Mutating a minibinder against stringent starvation protein B

The target, stringent starvation protein B from Sphingomonas: MTDGLPDSLIPYDEIVQEALRAVVGRVLGSVQEAGALPGEHHFYITFKTQGPGVDIPKRLIERFPDEMTIVIQNRYWDLIVDDERFSVGLSFNQVPSKLVIPYSAITGFHDPAVNFELRFQALEGPDDGPEAHDAAENDGPIATPVEDGSNVVSVDFKRKK

The starting binder, a 93-residue minibinder: SSDREELRELLEDIERAIRRGDKDDLMNFMVNFAFLLKKVDEKLREEMREKFKELIRRMPHILSDKEVVDILRVAGADLSDFEEVLEELEAAQ

Co-folded model of the target and the binder:
């Protein structure tokens, strides 16, 4: 909303992004509770490797200095999920690693089994929320629109077949 | 540039994963290749897409491995037009 409207004192964009990131946490939390991925579900998670709170081996940062995508499918262990981050053991290039990833560093979440996708703008930390969002401008949803419901808070849950 | 170098290294990693039969690494590298390819300019994207196609054409017998084909399709389907190359090579088998 740009024309003639006052600046919002409510950081709607930040609140919406936090809500969408909670979907990732809830999905991963259900996998942790179940101890297994349901059916054929598996996840691609893309995140800023140098985002605040990310703790991964230095060799992965050197290999992927901006973003990295991890696959949670066949070979993962020690999935631990809380309200702000998750950690997981993965083997990448045959080297086992522990990754700690805050949801605020995640830029994408994809479940190709059902073509479900969320996309996010990475947050740079505690001081990037209010100044990163102009109240007069709404970039809209990060995810690809599918239908009417994918406008502001919705994402492409079922992309084209 | 750094994107070009990263994409080139990913192609080498993909080839190595295919040759040693490491399907988890193949998925990891394929997904990272596809997502980075989405972000680069069109000229670099087209160049690297062609290099990927040439890589796969050099190894047509691996496409008899259904799990490898599934990985290539899943990791590539959202981000590229690689499906035509895969179908071409599968039809040749």
């Amino acid at each position: 909303m740009t024309d003639g409207l006052p600046d919002s004192l409510i950081p709607y964009d930040e609140i919406v992004q936090e809500a969408l990131r909670a979907v990732v946490g809830r999905v991963l939390g259900s996998v942790q509770e179940a101890g297994a991925l349901p059916g054929e579900h598996h996840f691609y998670i893309t995140f800023k490797t140098q985002g605040p709170g990310v703790d991964i081996p230095k060799r992965l940062i050197e290999r992927f200095p901006d973003e990295m995508t991890i696959v949670i499918q066949n070979r993962y262990w020690d999935l631990i999920v809380d309200d702000e981050r998750f950690s997981v053991g993965l083997s990448f290039n045959q080297v086992p690693s522990k990754l700690v990833i805050p949801y605020s560093a995640i830029t994408g979440f994809h479940d190709p089994a059902v073509n479900f996708e969320l996309r996010f703008q990475a947050l740079e930390g505690p001081d990037d929320g209010p100044e990163a969002h102009d109240a007069a401008e709404n970039d809209g949803p990060i995810a690809t629109p599918v239908e009417d419901g994918s406008n502001v808070v919705s994402v492409d849950f079922k992309r084209k077949k | 540039s750094s994107d070009r170098e990263e994409l080139r290294e990913l192609l080498e990693d993909i080839e190595r994963a295919i040759r040693r039969g490491d399907k988890d690494d193949l998925m990891n590298f394929m997904v990272n290749f596809a997502f980075l390819l989405k972000k680069v300019d069109e000229k670099l994207r087209e160049e690297m897409r062609e290099k990927f196609k040439e890589l796969i054409r050099r190894m047509p017998h691996i496409l008899s491995d259904k799990e490898v084909v599934d990985i290539l399709r899943v990791a590539g389907a959202d981000l590229s037009d690689f499906e035509e190359v895969l179908e071409e090579l599968e039809a040749a088998q």

The site centers on target strands carrying Tyr44, Thr69, Val71 and Phe92. Arg63, Phe64, Asp66 and Glu67 lie along one stretch, with Arg75, Asn93 and Gln94 in other loops. The binder meets this surface mainly through helices 1 and 2. All structures and binding effects here are computed from modelled interfaces, not measured. Mutated positions always belong to the binder, and their partners to the target.

1. What does F29I do to helix 2, where Phe29 rests against target Phe92 and Asn93? The mutant ranks far worse than the starting design, and the model cannot place it reliably on the target. Isoleucine is also hydrophobic, but it is shorter and branches next to the backbone, so it may fit this space poorly.

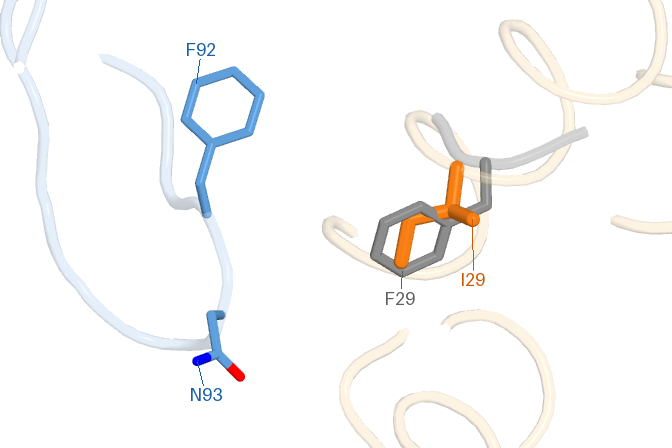
F29I beside target Phe92 and Asn93, with the old side chain gray, the new one orange and target residues blue. Here and below, any dashes link polar atoms that lie close in one sampled model; the description keeps to bonds found in a majority of the models.

2. How does V31S/N32D fare? In helix 2, Val31 contacts target Tyr44, Thr69 and Val71, while Asn32 touches Phe64 and Thr69 and hydrogen-bonds to the Thr69 backbone. Computed binding goes down sharply, and no dependable pose emerges. Serine offers less nonpolar surface and aspartate lacks asparagine's hydrogen-bond donor, so either could be responsible.

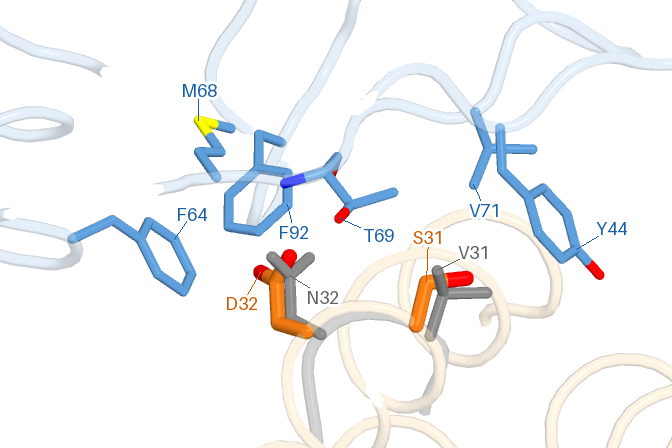
V31S/N32D overlaid on the earlier pose, near target Tyr44, Phe64, Thr69 and Val71.

3. Does D3K matter, given that Asp3 in helix 1 has no lasting contact with the target? The mutant outperforms the starting design in silico and becomes the best design so far. Lys3 forms a salt bridge with target Asp66, and binder Glu6 now lies against Pro65. Reversing the charge probably suits this acidic part of the target.

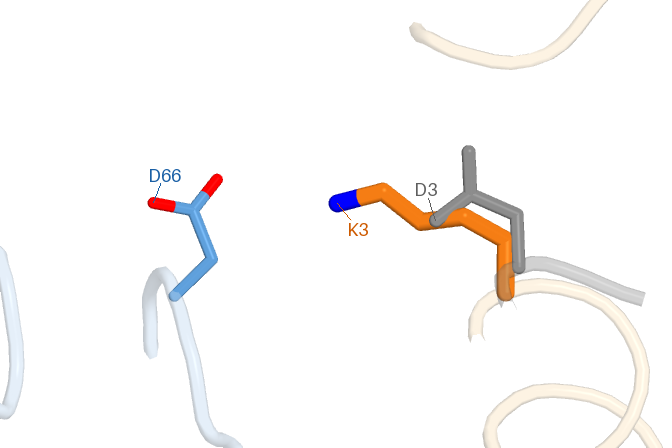
D3K with target Asp66.

4. What happens with E9L, which replaces a helix 1 glutamate salt-bridged to target Arg63? It ranks about level with the best design so far and is not kept. Leu9 leans on Arg63, while binder Phe29 loses contact with Phe92. Packing along the arginine may make up for the missing charge pair.

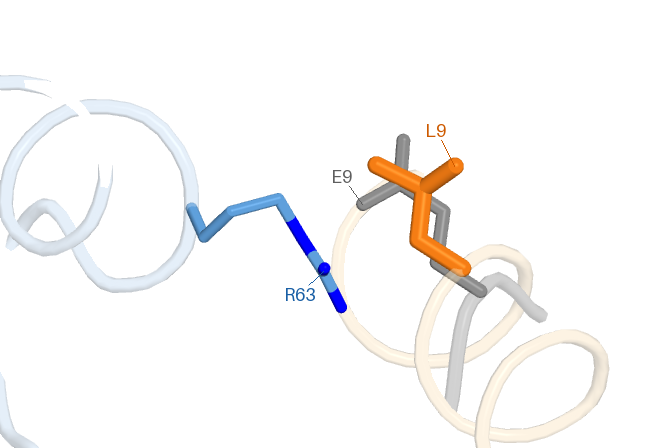
E9L with target Arg63.

5. What about N28H in helix 2, where Asn28 touches target Phe92 and hydrogen-bonds to the Ser91 backbone? Computed binding hardly moves, so Asn28 stays. His28 contacts Ile70, Val71 and Phe92 and bonds to the Val71 backbone. Binder Asp13 gains a hydrogen bond to Asn93, but Asp25 and Phe29 give up contacts, and the changes seem to cancel.

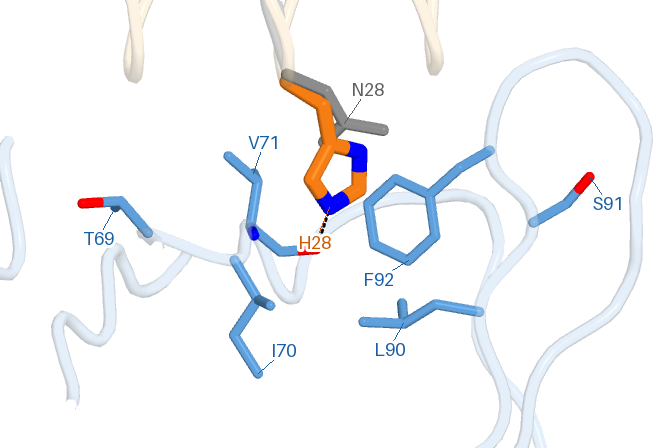
N28H among target Ile70, Val71, Ser91 and Phe92.

6. How does R20L affect the design, when Arg20 in helix 1 both rests on and hydrogen-bonds to target Gln94? The mutant performs much like the best design so far in silico and is set aside. Leu20 only grazes Gln94, while binder Arg16 picks up a hydrogen bond to Asn93. The original bond appears dispensable.

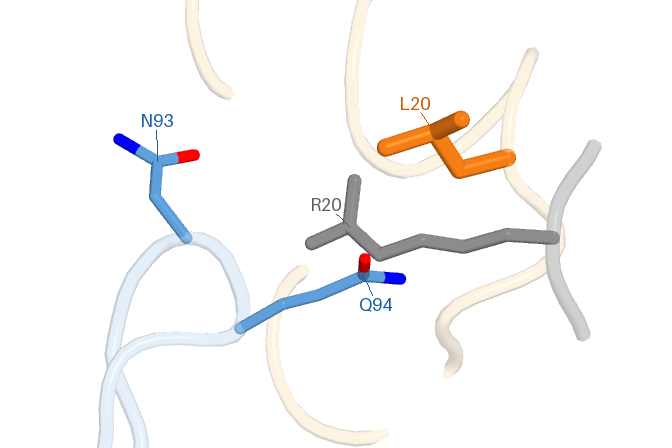
R20L near target Asn93 and Gln94.

7. What follows from E6M/D25N? Glu6 in helix 1 touches target Pro65, and Asp25 in helix 2 lies against Asn93 and hydrogen-bonds to the backbone of Asn93 and Gln94. This mutant ranks far worse. Met6 reaches Phe64 as well as Pro65, but Asn25 retains only the Asn93 backbone bond. Binder Lys3, Asn28 and Phe29 also lose contacts. Neutralizing Asp25 may weaken its hold on the loop, although the two mutations cannot be separated here.

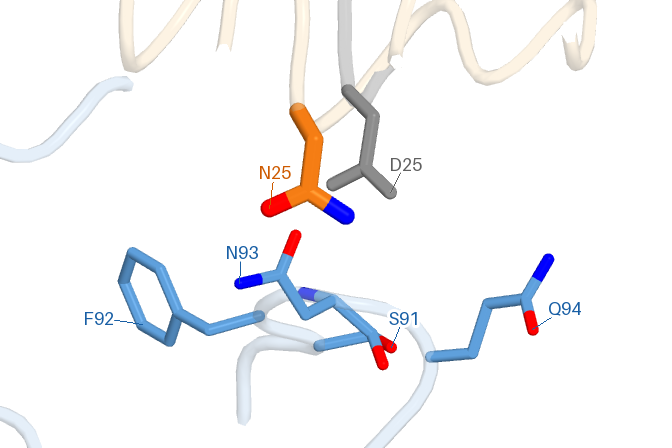
D25N from E6M/D25N, with target Phe92, Asn93 and Gln94.

8. How does D24S/F35K compare? In helix 2, Asp24 contacts and forms a salt bridge with target Arg75, while Phe35 lies on Tyr44 and Thr69. Computed binding goes up markedly, making this the best design so far. Ser24 still touches Arg75, and Lys35 keeps the Thr69 contact. Binder Asp25 now pairs with Arg75 and meets Phe92, giving up some contact with Asn93 and Gln94, and the Lys3 bridge to Asp66 disappears. Serine may leave Arg75 free for Asp25, and lysine may suit the acidic surroundings of target Glu67, but neither mutation can be credited alone.

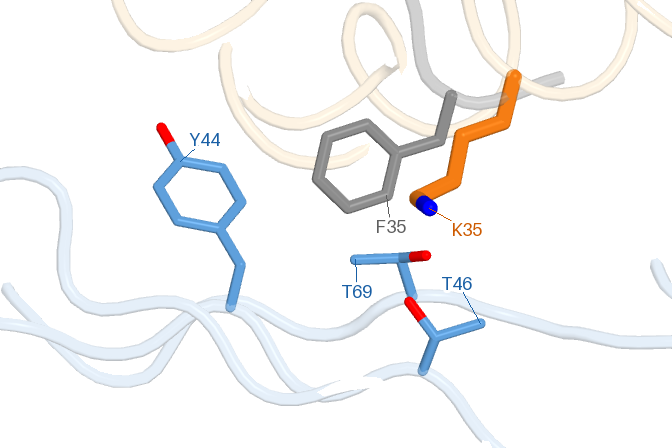
F35K from D24S/F35K, with target Tyr44, Thr46 and Thr69.

9. What does E6L do by itself, replacing the helix 1 glutamate that rests on target Pro65? The ranking is essentially unchanged, and Glu6 is retained. Leu6 just brushes Arg63, and binder Glu9 stops packing against that arginine. The Pro65 contact probably contributes little, which adds to the suspicion that D25N drove the decline in mutant 7.

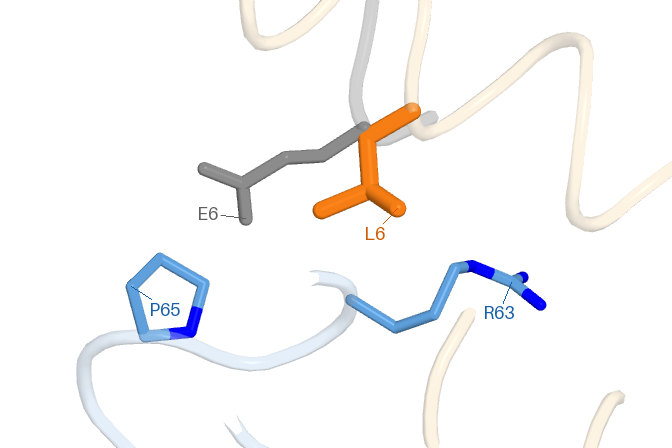
E6L near target Arg63 and Pro65.

10. What is the effect of V31L/N32I? Val31 sits on target Tyr44 and Thr69, and Asn32 touches Phe64 and Thr69 while bonding to the Thr69 backbone. The mutant underperforms heavily in silico, with no trustworthy placement on the target. Leucine may crowd the strand surface, and isoleucine's side chain cannot hydrogen-bond. Together with mutant 2, this suggests that the pair needs a precise fit.

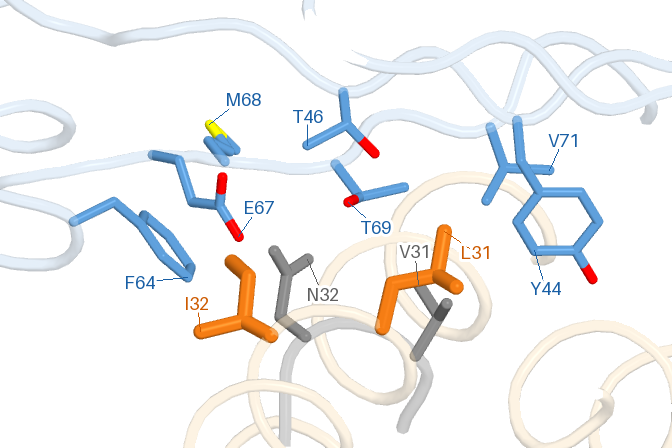
V31L/N32I overlaid on the earlier pose, near target Tyr44, Phe64 and Thr69.

11. Does K23Q make a difference in helix 2, where Lys23 only skims target Asn74? Computed binding stays about the same, and the mutation is not adopted. Gln23 makes equally faint contact, so this position probably lies too far toward the edge for its charge to count.

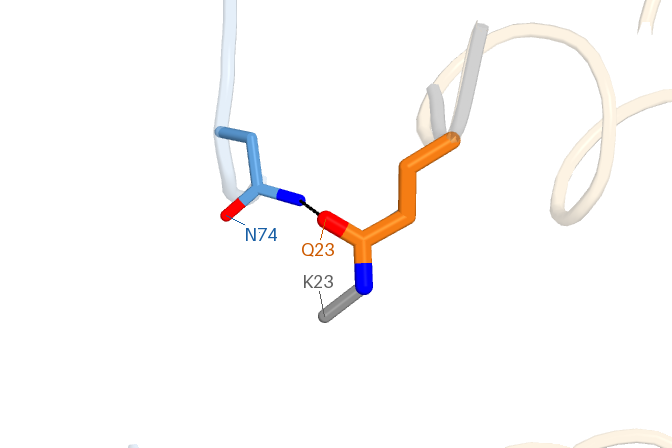
K23Q beside target Asn74.

12. How does V31Q/I71M turn out? Val31 in helix 2 contacts target Tyr44 and Thr69, and Ile71 in helix 4 also rests on Tyr44. The mutant ranks far worse, and its bound position is uncertain. Both mutations replace compact, branched side chains with longer, flexible ones, which may loosen the packing around Tyr44. Every mutant that alters Val31 has fallen steeply, though each carries a second mutation.

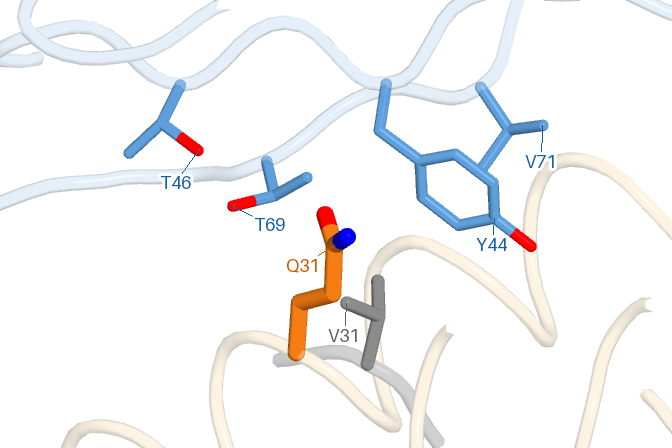
V31Q from V31Q/I71M, overlaid on the earlier pose near target Tyr44, Thr69 and Val71.

13. What comes of R20F/K39T, with Arg20 in helix 1 lying on target Gln94 and Lys39 in helix 2 salt-bridged to Asp66 and Glu67? It roughly ties with the best design so far, which stays in place. Phe20 scarcely reaches Gln94, and Thr39 has no consistent partner. These contacts may be worth little because they are exposed to water, which competes for charged groups.

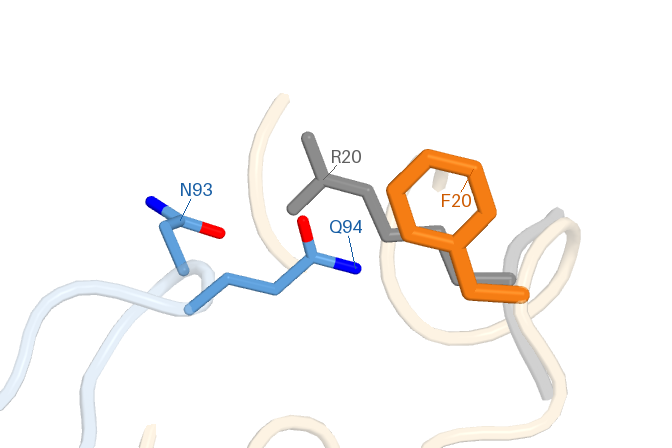
R20F from R20F/K39T, near target Asn93 and Gln94.

14. What does D25A change? Asp25 in helix 2 pairs with target Arg75, touches Phe92 and hydrogen-bonds to the Asn93 backbone. Computed binding goes down, and Asp25 stays. Ala25 makes no stable contact, binder Ser24 leaves Arg75, and Asn28 shifts from Phe92 to Val71. This single mutation supports a role for the aspartate, whose carboxylate probably ties the two target loops to the helix.

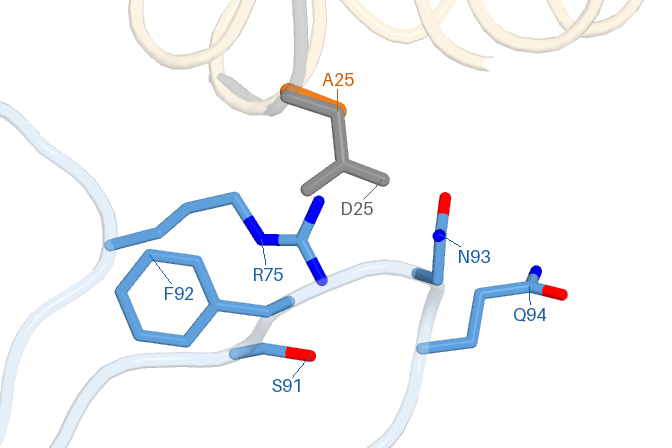
D25A with target Arg75, Phe92 and Asn93.

15. How does F29M behave in helix 2, where Phe29 now rests on target Asn93? It ranks about the same and is not carried forward. Met29 contacts Phe92, while binder Asp25 bonds to the Gln94 backbone and Asn28 to the Val71 backbone. Long, flexible methionine may fill a space that isoleucine could not, so an aromatic ring seems optional.

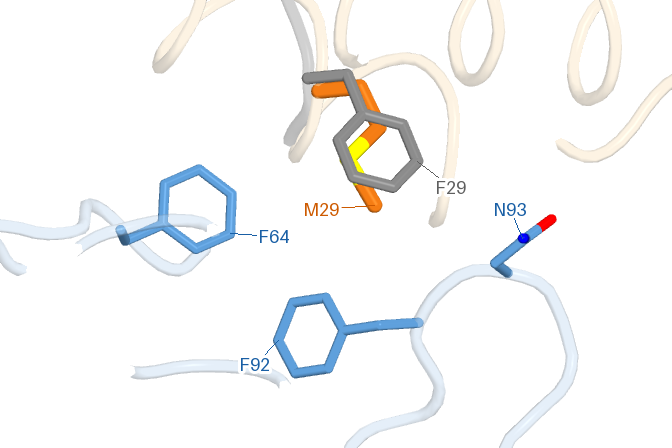
F29M near target Phe64, Phe92 and Asn93.

The best design overall is mutant 8, which carries D3K/D24S/F35K. It ranks far better than the start, and its interface is predicted with confidence.

Its sequence: SSKREELRELLEDIERAIRRGDKSDLMNFMVNFAKLLKKVDEKLREEMREKFKELIRRMPHILSDKEVVDILRVAGADLSDFEEVLEELEAAQ

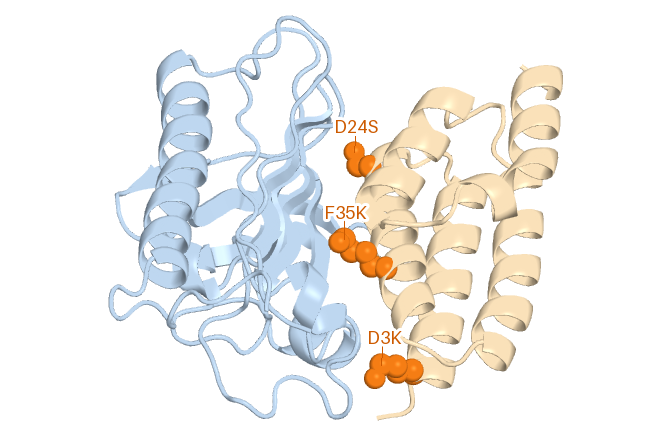
The whole final complex, with the target pale blue, the binder pale orange and side chains that differ from the start as orange spheres.

For this target, the predictions favor an interface built on helix 2. They point to a compact hydrophobic residue at binder position 31 against target Tyr44 and Thr69, and a neutral amide at 32 that bonds to the Thr69 backbone, although both were changed only in double mutants. Position 29 suits phenylalanine or methionine beside target Phe92 and Asn93. Position 25 prefers aspartate, which reaches Arg75 and the Asn93 backbone.

Around this core, the models favor Ser24 together with Lys35. They also favor lysine over aspartate at position 3, though its salt bridge to target Asp66 does not persist. Binder positions 6, 9, 20, 23, 28 and 39 tolerate the mutations tried without a predicted gain. The changes to avoid are isoleucine at 29, removing the carboxylate at 25, and disturbing Val31 and its neighbors over the target's strands.